# Minibinder contacts on a nuclear transport factor 2 family protein

The target was a nuclear transport factor 2 family protein from Pleioneaceae, or possibly one domain of it. Its binding site was a largely helical surface rich in phenylalanine, joined by the end of the chain and flanked by arginines.

Target sequence: MNKLFKTLQVVGVILLINSNMIAKAQAACDDPAAAVMRIMNCIENENAFCAASGYASNFAKYHNTLDTDTNRPGYFFWLGAFLFIDFELEFDHVVNVAENQVSMRYIETVTFNDGEVFTQYEHALVTVNNSCRMEMWDQYGDNKEQQDVDDKAATLFPF

Starting minibinder, 80 residues: SEAATKKLAELIKENAELQAEKDNMTPLSVYRENILIKSRGFDLLDEVKGDAELSAKVIEFLEKVLKQVEETAKEVVAEN

A model of the two together, with the target as the first chain:
């Protein structure tokens, strides 16, 4: 009885592990870094349709690991503000670091319509889903640099 | 599918109602409602993936919504 019971428990654990492995065998995004860069190019070219299509319905943005309460509708809100902000991204490191994950380093230069210029030095960890759409953007940067840009943007586009 | 066609009809109706009422709303309130319709429209586009005819109708609608978002964003900025 104890011998048979131990055998049944081991088989049960193996089956559970294998079932979890089978459920996780779905196709990943083929090239997450290329997908993220394609979306960034859509934004830079002000192509609203292709930019918006790059975001998963569950998209969330973090800053220095803190939840910014920015979901996809919140980010879509901000895409409208980009019509009044000229910004450039200069990427120097864009690397696939895990399944569906990209690490990137970039310089963001934001020029407002009155000529005021802001520069941010950032790193980001970006997660895409299996359809290569962004579901998480966690950027790391200086909080004052970000606050200064946000304060300026708020003079044009109230939150 | 019939369900997705109904969802598109509902979004079109909601957008038309928003446009009809926009003069009684602040530009910021209109912009927020534009964005919610946009987001739901992109979810519907994902739902109808594989149906070329219905996808084309959803894309046509989204292009109108994206233009309305842009126009309303300009109005929001102009008030500030």
């Amino acid at each position: 009885m104890n011998k048979l019971f131990k055998t049944l428990q081991v088989v049960g654990v193996i089956l559970l592990i294998n079932s979890n492995m089978i459920a996780k065998a779905q196709a990943a995004c083929d090239d997450p870094a290329a997908a993220v860069m394609r979306i960034m190019n859509c934004i830079e070219n002000e192509n609203a349709f292709c930019a918006a299509s790059g975001y998963a319905s569950n998209f969330a943005k973090y800053h220095n690991t803190l939840d910014t309460d920015t979901n996809r509708p919140g980010y879509f809100f901000w895409l409208g503000a980009f019509l009044f902000i000229d910004f450039e991204l200069e990427f120097d490191h864009v690397v696939n670091v895990a399944e569906n994950q990209v690490s990137m380093r970039y310089i963001e230069t934001v020029t407002f319509n009155d000529g005021e210029v802001f520069t941010q030095y950032e790193h980001a960890l970006v997660t895409v889903n299996n359809s290569c759409r962004m579901e998480m953007w966690d950027q790391y940067g200086d909080n004052k640099e970000q606050q200064d840009v946000d304060d300026k943007a708020a003079t044009l586009f109230p939150f | 599918s019939e369900a997705a066609t109904k969802k598109l009809a509902e979004l079109i109706k909601e957008n038309a109602e928003l446009q009809a009422e926009k003069d009684n709303m602040t530009p910021l309130s209109v912009y927020r409602e534009n964005i919610l319709i946009k987001s739901r429209g992109f979810d519907l586009l994902d739902e109808v993936k594989g149906d070329a005819e219905l996808s084309a109708k959803v894309i046509e609608f989204l292009e109108k919504v994206l233009k309305q978002v842009e126009e309303t964003a300009k109005e929001v900025v102009a008030e500030n």

Every structure and outcome described here was computed, and none was measured. A script chose the changes, and each mutant was built on the running best and compared with it.

In the starting model, the binder's second helix ran across target F77, F76 and F49, forming salt bridges with target R72 and R133. Its third helix touched target F49, L83, F84, F157 and P158.

## Helix 2 and the aromatic face

The first mutant, L28->E, was predicted to be very harmful. Binder L28 had rested against target F77, and with glutamate there the binder had no reliable placement. A carboxylate is costly to shield from water and probably made a poor partner for the ring.

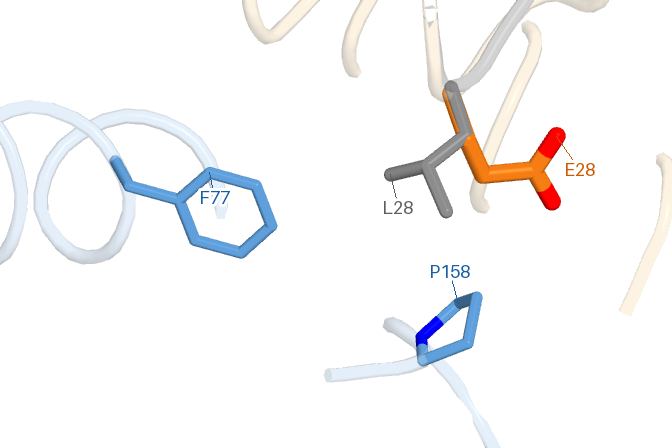
L28->E beside target F77 and P158, with the old side chain in gray, the new one in orange and target residues in blue. These views use one predicted model apiece and draw its polar contacts as dashes; the text follows the consensus of the predictions, so the two can differ.

Y31->F with E70->Y was predicted to do severe harm. Binder Y31 had hydrogen-bonded to the backbone of target F77 and touched the F77 and F157 side chains, while binder E70 lay against target L83. The mutant's position was uncertain. Removing the tyrosine hydroxyl may have cost that bond, but the new ring at 70 could also have been responsible.

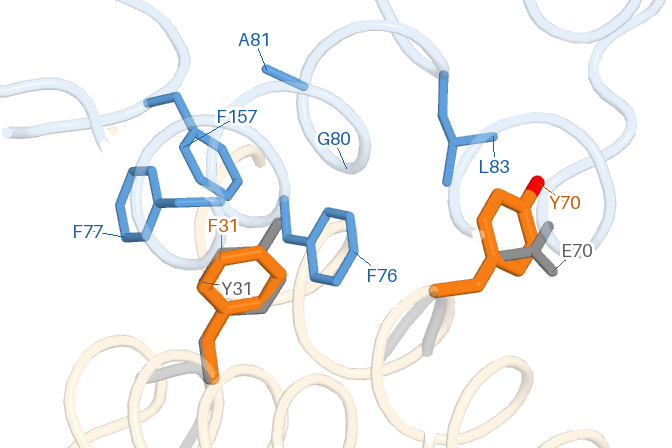
Y31->F and E70->Y with target F77, G80, L83 and F157.

F42->W was predicted to be strongly harmful. Binder F42 had nestled among target F49, A52, S53 and F76, whereas the tryptophan mutant gave no convincing complex. Since both side chains are aromatic, the likely problem was fitting the larger indole into that hollow.

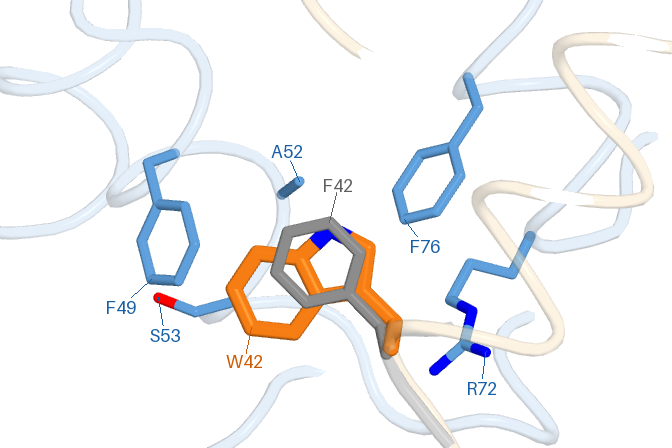
F42->W among target F49, A52, S53 and F76.

For I35->V with E70->F, the prediction was also very harmful. Binder I35 had covered target P73, F76 and F77, and valine offers less reach. Phenylalanine replaced the glutamate beside target L83. With no dependable model of the complex, lost packing at 35 could not be separated from added bulk at 70.

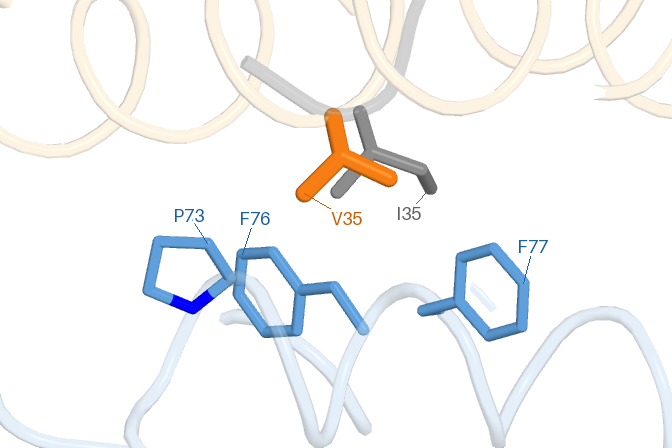
I35->V near target P73, F76 and F77.

Y31->M and K74->V together were predicted to be highly harmful, leaving the binding mode unresolved. Methionine lacks both the ring and the hydroxyl that binder Y31 had presented to target F77. Valine shortened the binder side chain that had reached target F84. Both replacements of Y31 removed its hydroxyl, which suggested a role for that group, though neither was tested alone.

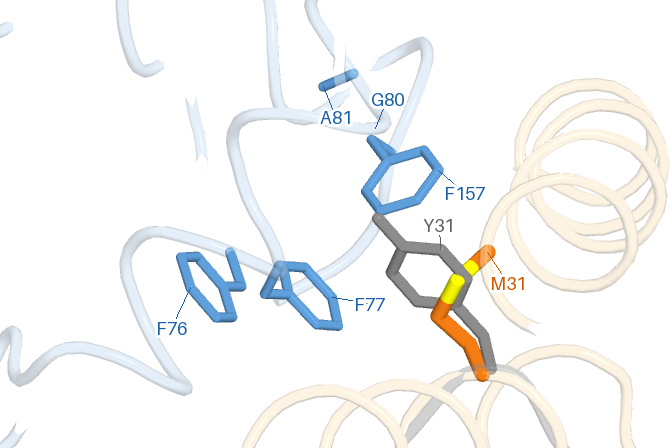
Y31->M near target F77, G80 and F157.

The mutant combining F42->N and L45->F was predicted to be very harmful. It put a small polar amide in the hollow that binder F42 had filled, and a ring where binder L45 had touched target F49. No credible arrangement emerged, so a ring one helical turn away apparently could not stand in for the original.

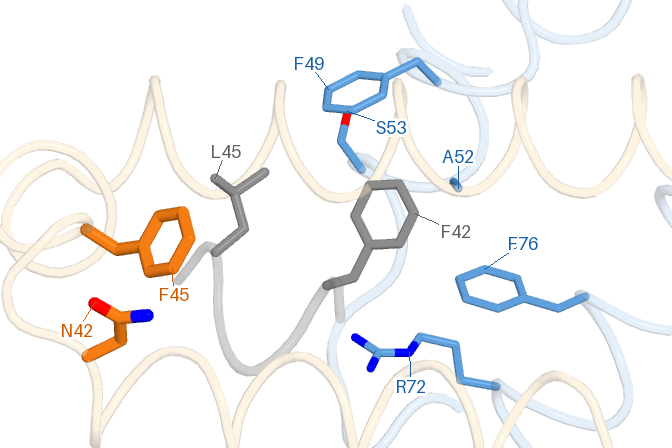
F42->N and L45->F with target F49, A52, S53 and F76.

## Contacts with target F76 and F157

K38->L with V76->I was predicted to be helpful, and this mutant became the running best. Binder L38 lay on target F76 as the lysine had, but without a charge. Binder I76 kept the valine's contact with target F157 and gave up the one with P158, while binder E63 came to touch target F49. A better nonpolar match to the rings was a plausible cause, although the credit could not be divided.

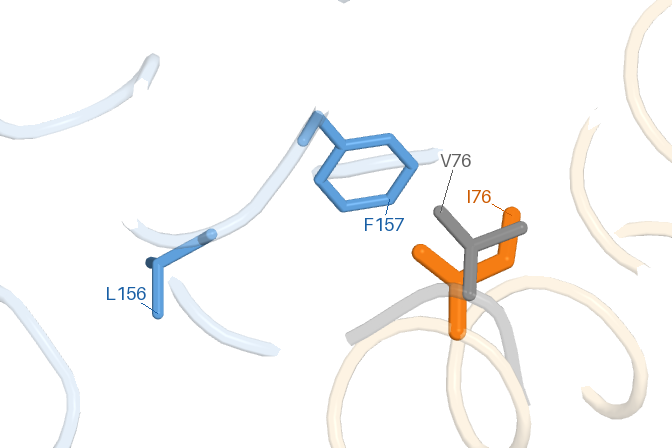
V76->I beside target L156 and F157.

L38->R with V77->I was predicted to cause great harm. Arginine returned a charge to the position beside target F76, and isoleucine enlarged a binder residue that had touched target F84 and F157. The binder could no longer be placed with confidence. Charge alone seemed an incomplete explanation, since the starting design had accommodated lysine at 38.

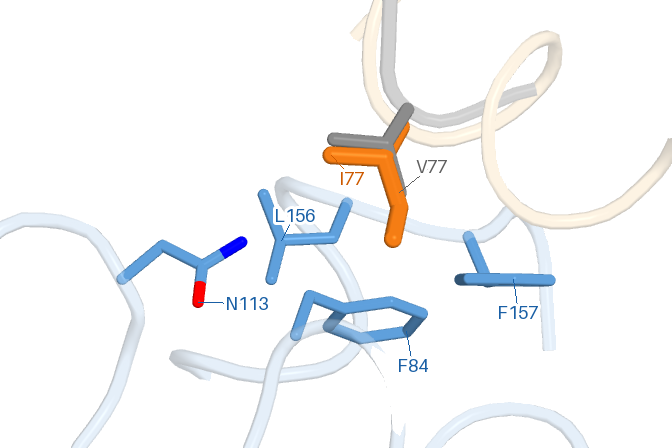
V77->I near target F84, L156 and F157.

Pairing I35->W with I59->F was predicted to be severely harmful. Both changes put large rings where binder isoleucines had met aromatic residues, around target F76 and F77 for position 35 and at target F49 for position 59. Crowding at either spot could explain why no well-defined complex was found.

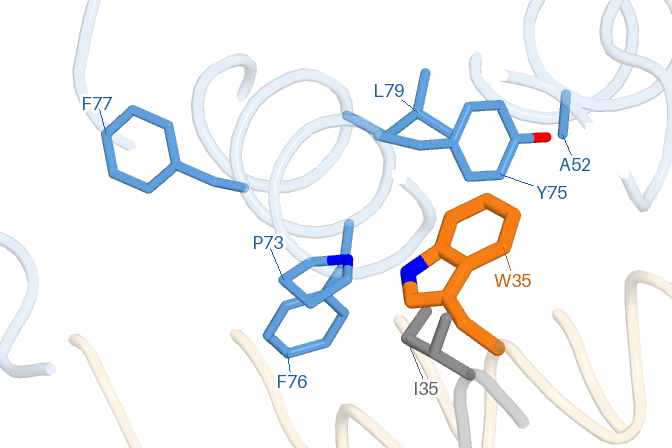
I35->W among target P73, F76, F77 and L79.

A73->L with N80->M was predicted to be harmful, though less drastically. Binder residue 73 moved from target F157 to G80 and L83. In the running best, binder N80 had hydrogen-bonded to the backbone of target L156, and methionine traded this for contact with target F84 and P158. Binder L28 gained target F159, but binder Y31 and I76 both lost F157. The new nonpolar contacts apparently did not make up for a looser hold on that ring and the missing bond.

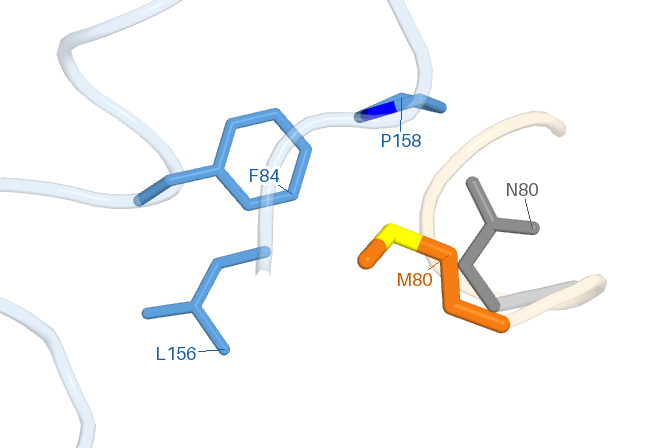
N80->M with target F84, L156 and P158.

## The arginines at the edge

D46->E with K74->I was predicted to be helpful. The longer binder E46 kept the salt bridge to target R133 and also packed against that residue. Binder K74 had by then been touching target L83, and isoleucine covered both L83 and F84. Binder A73 gained contact with target G80 as well. Either the longer acid or the added nonpolar surface may have helped, and both were carried into the running best.

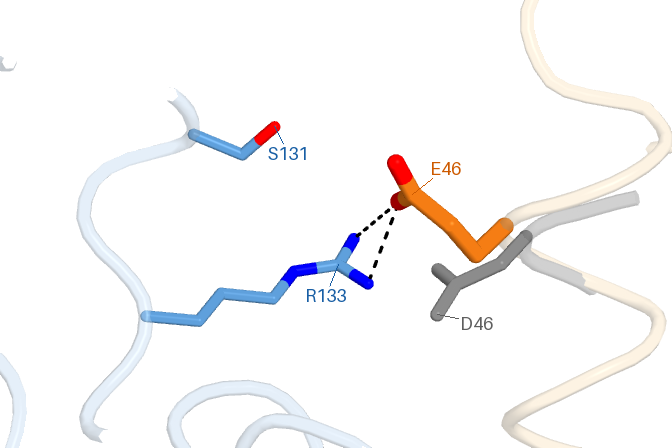
D46->E beside target S131 and R133.

Large harm was predicted for S39->Q. Binder S39 had hydrogen-bonded to target R72, with a backbone bond among its links, and had touched target F76. Glutamine can also form hydrogen bonds, yet its mutant had no trustworthy placement. Its side chain may have been too long for so close an approach.

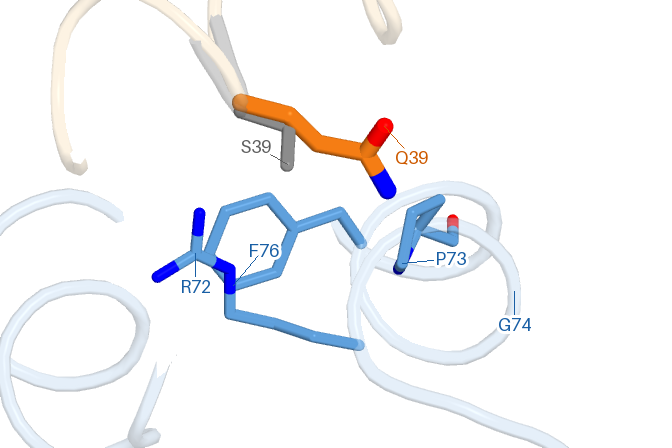
S39->Q near target R72, P73 and F76.

E46->H together with I74->M was predicted to be very harmful, and the complex became uncertain. Histidine lacks the negative charge with which binder E46 had paired with target R133. Methionine is more flexible than the branched isoleucine that had sat on target L83 and F84. Loss of the salt bridge was a reasonable suspect, but it was not isolated.

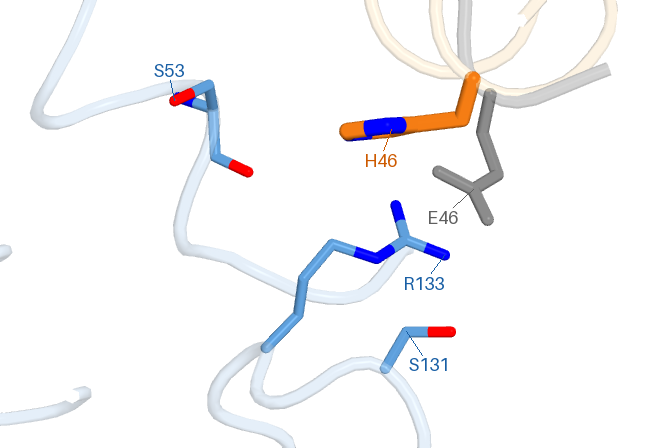
E46->H with target S53, S131 and R133.

## Around target F49

N34->F with I59->T was predicted to be helpful and gave the next running best. Binder position 34 made no consistent contact with the target as either residue, and binder T59 touched target F49 just as isoleucine had. The contacts did not explain the gain.

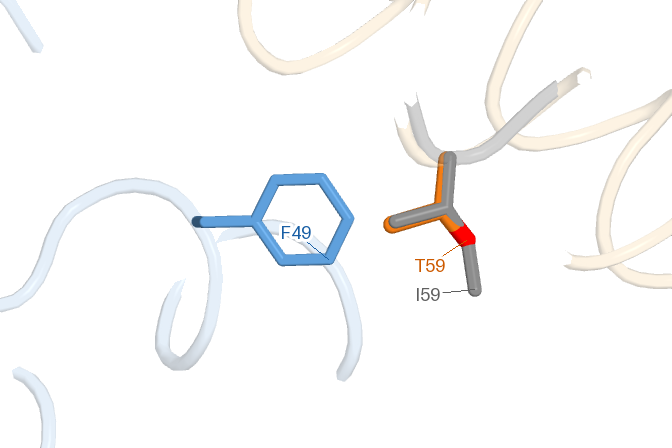
I59->T beside target F49.

The prediction for L28->D with F42->R was strongly harmful. Binder L28 had been lying on target F77 and F159, and binder F42 in the hollow between target F49 and F76. Both became charged, and no reliable binding mode remained. This agreed with the result for glutamate at 28, although burying an arginine at 42 could have been costly too.

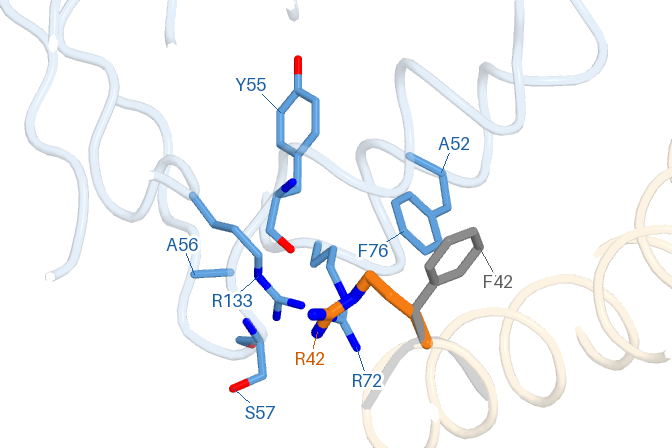
F42->R near target A52, R72, F76 and R133.

F42->L with E63->N was likewise predicted to be very harmful. Binder L42 still reached target A52 and F76, but not F49 or S53. Binder N63 lost the glutamate's contact with target F49 and only grazed target V10. Packing was also lost between binder L38, E46 and T59 and target F76, R133 and F49, respectively. Leucine may have underfilled the hollow, with the change at 63 possibly adding to the wider loosening.

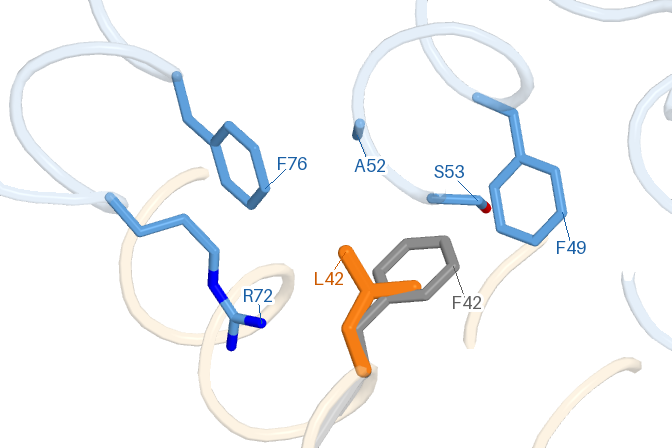
F42->L among target F49, A52, S53 and F76.

## Around target R72 and P73

S39->N was predicted to be helpful, and it entered the running best. Binder N39 preserved the hydrogen bonds to target R72 and the contact with F76, and it also reached target P73. The gain came despite binder L28 leaving target F159, binder I35 leaving P73 and binder E46 losing its packing on R133. Asparagine is one methylene shorter than glutamine, and it seemed to fill more space than serine while still fitting.

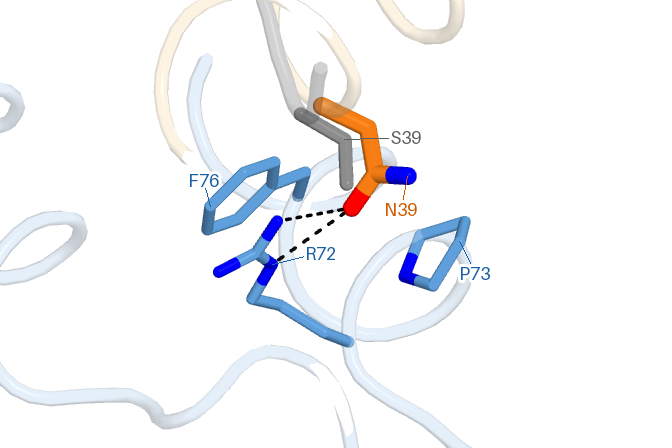
S39->N with target R72, P73 and F76.

I35->L with A73->P was predicted to be highly harmful. Leucine shifted the branch point of the binder side chain lying on target F76 and F77. Proline replaced a binder alanine that had touched target G80 and F157, and it may have distorted the third helix because it lacks a backbone NH. The mutant could not be positioned reliably, and neither change could be singled out.

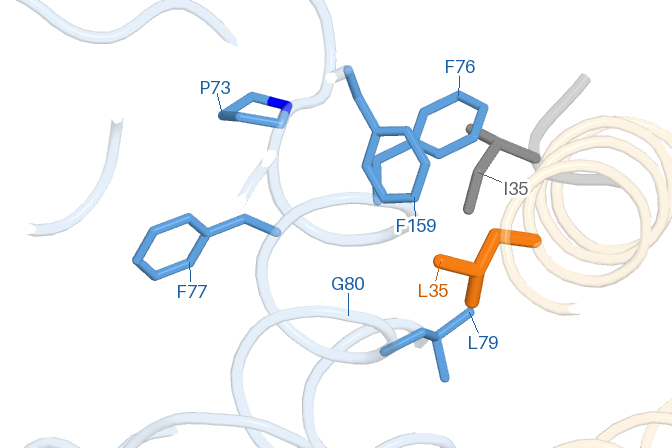
I35->L near target P73, F76 and F77.

On its own, D43->A was predicted to be very harmful. Binder D43 had formed a salt bridge with target R72, whereas alanine made no lasting contact. Farther away, binder Y31 lost its packing on target G80, and binder N80 lost its bond to the target L156 backbone. The charge pair may therefore have helped seat the whole binder.

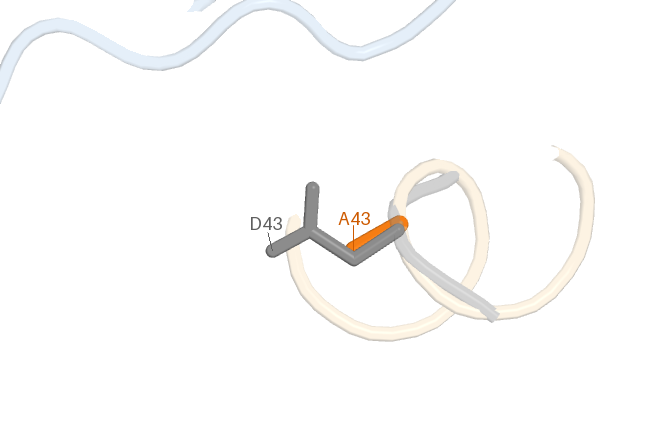
D43->A, with no target residue near enough to be drawn.

## The interface as a whole

The best design overall was the mutant that introduced S39->N. It also carried N34->F, K38->L, D46->E, I59->T, K74->I and V76->I. It was predicted to be far better than the starting design, and its interface was modelled with confidence.

Final sequence: SEAATKKLAELIKENAELQAEKDNMTPLSVYREFILILNRGFDLLEEVKGDAELSAKVTEFLEKVLKQVEETAIEIVAEN

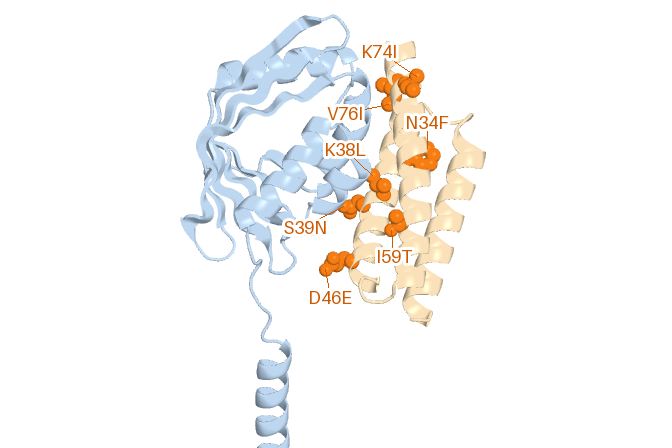
The final complex, with the target in pale blue, the binder in pale orange and side chains that differ from the start as orange spheres.

The predictions favored closely fitted, mostly nonpolar cover for the target's rings. On the binder, that meant phenylalanine at 42 between target F49 and F76, leucine at 28 against target F77, and isoleucine at 35 and leucine at 38 along target F76. Tyrosine at 31 supplied both packing and hydrogen bonds to the backbone of target F77 and G80. On the third helix, binder T59, L62, E63 and L66 surrounded target F49, while A73, I74, I76 and V77 covered the patch formed by target L83, F84 and F157. Support for most of these individual choices came from paired changes or modelled contacts alone.

At the edges, the predictions favored specific polar partners: binder D43 and N39 for target R72, an acid at 46 for target R133, and binder N80 for the target L156 backbone. The clearest things to avoid, each predicted to be very harmful by itself, were glutamate at 28, tryptophan at 42, glutamine at 39 and alanine in place of the acid at 43. Paired changes also argued, less directly, against other replacements of binder Y31, I35 and F42, and against leucine or proline at 73.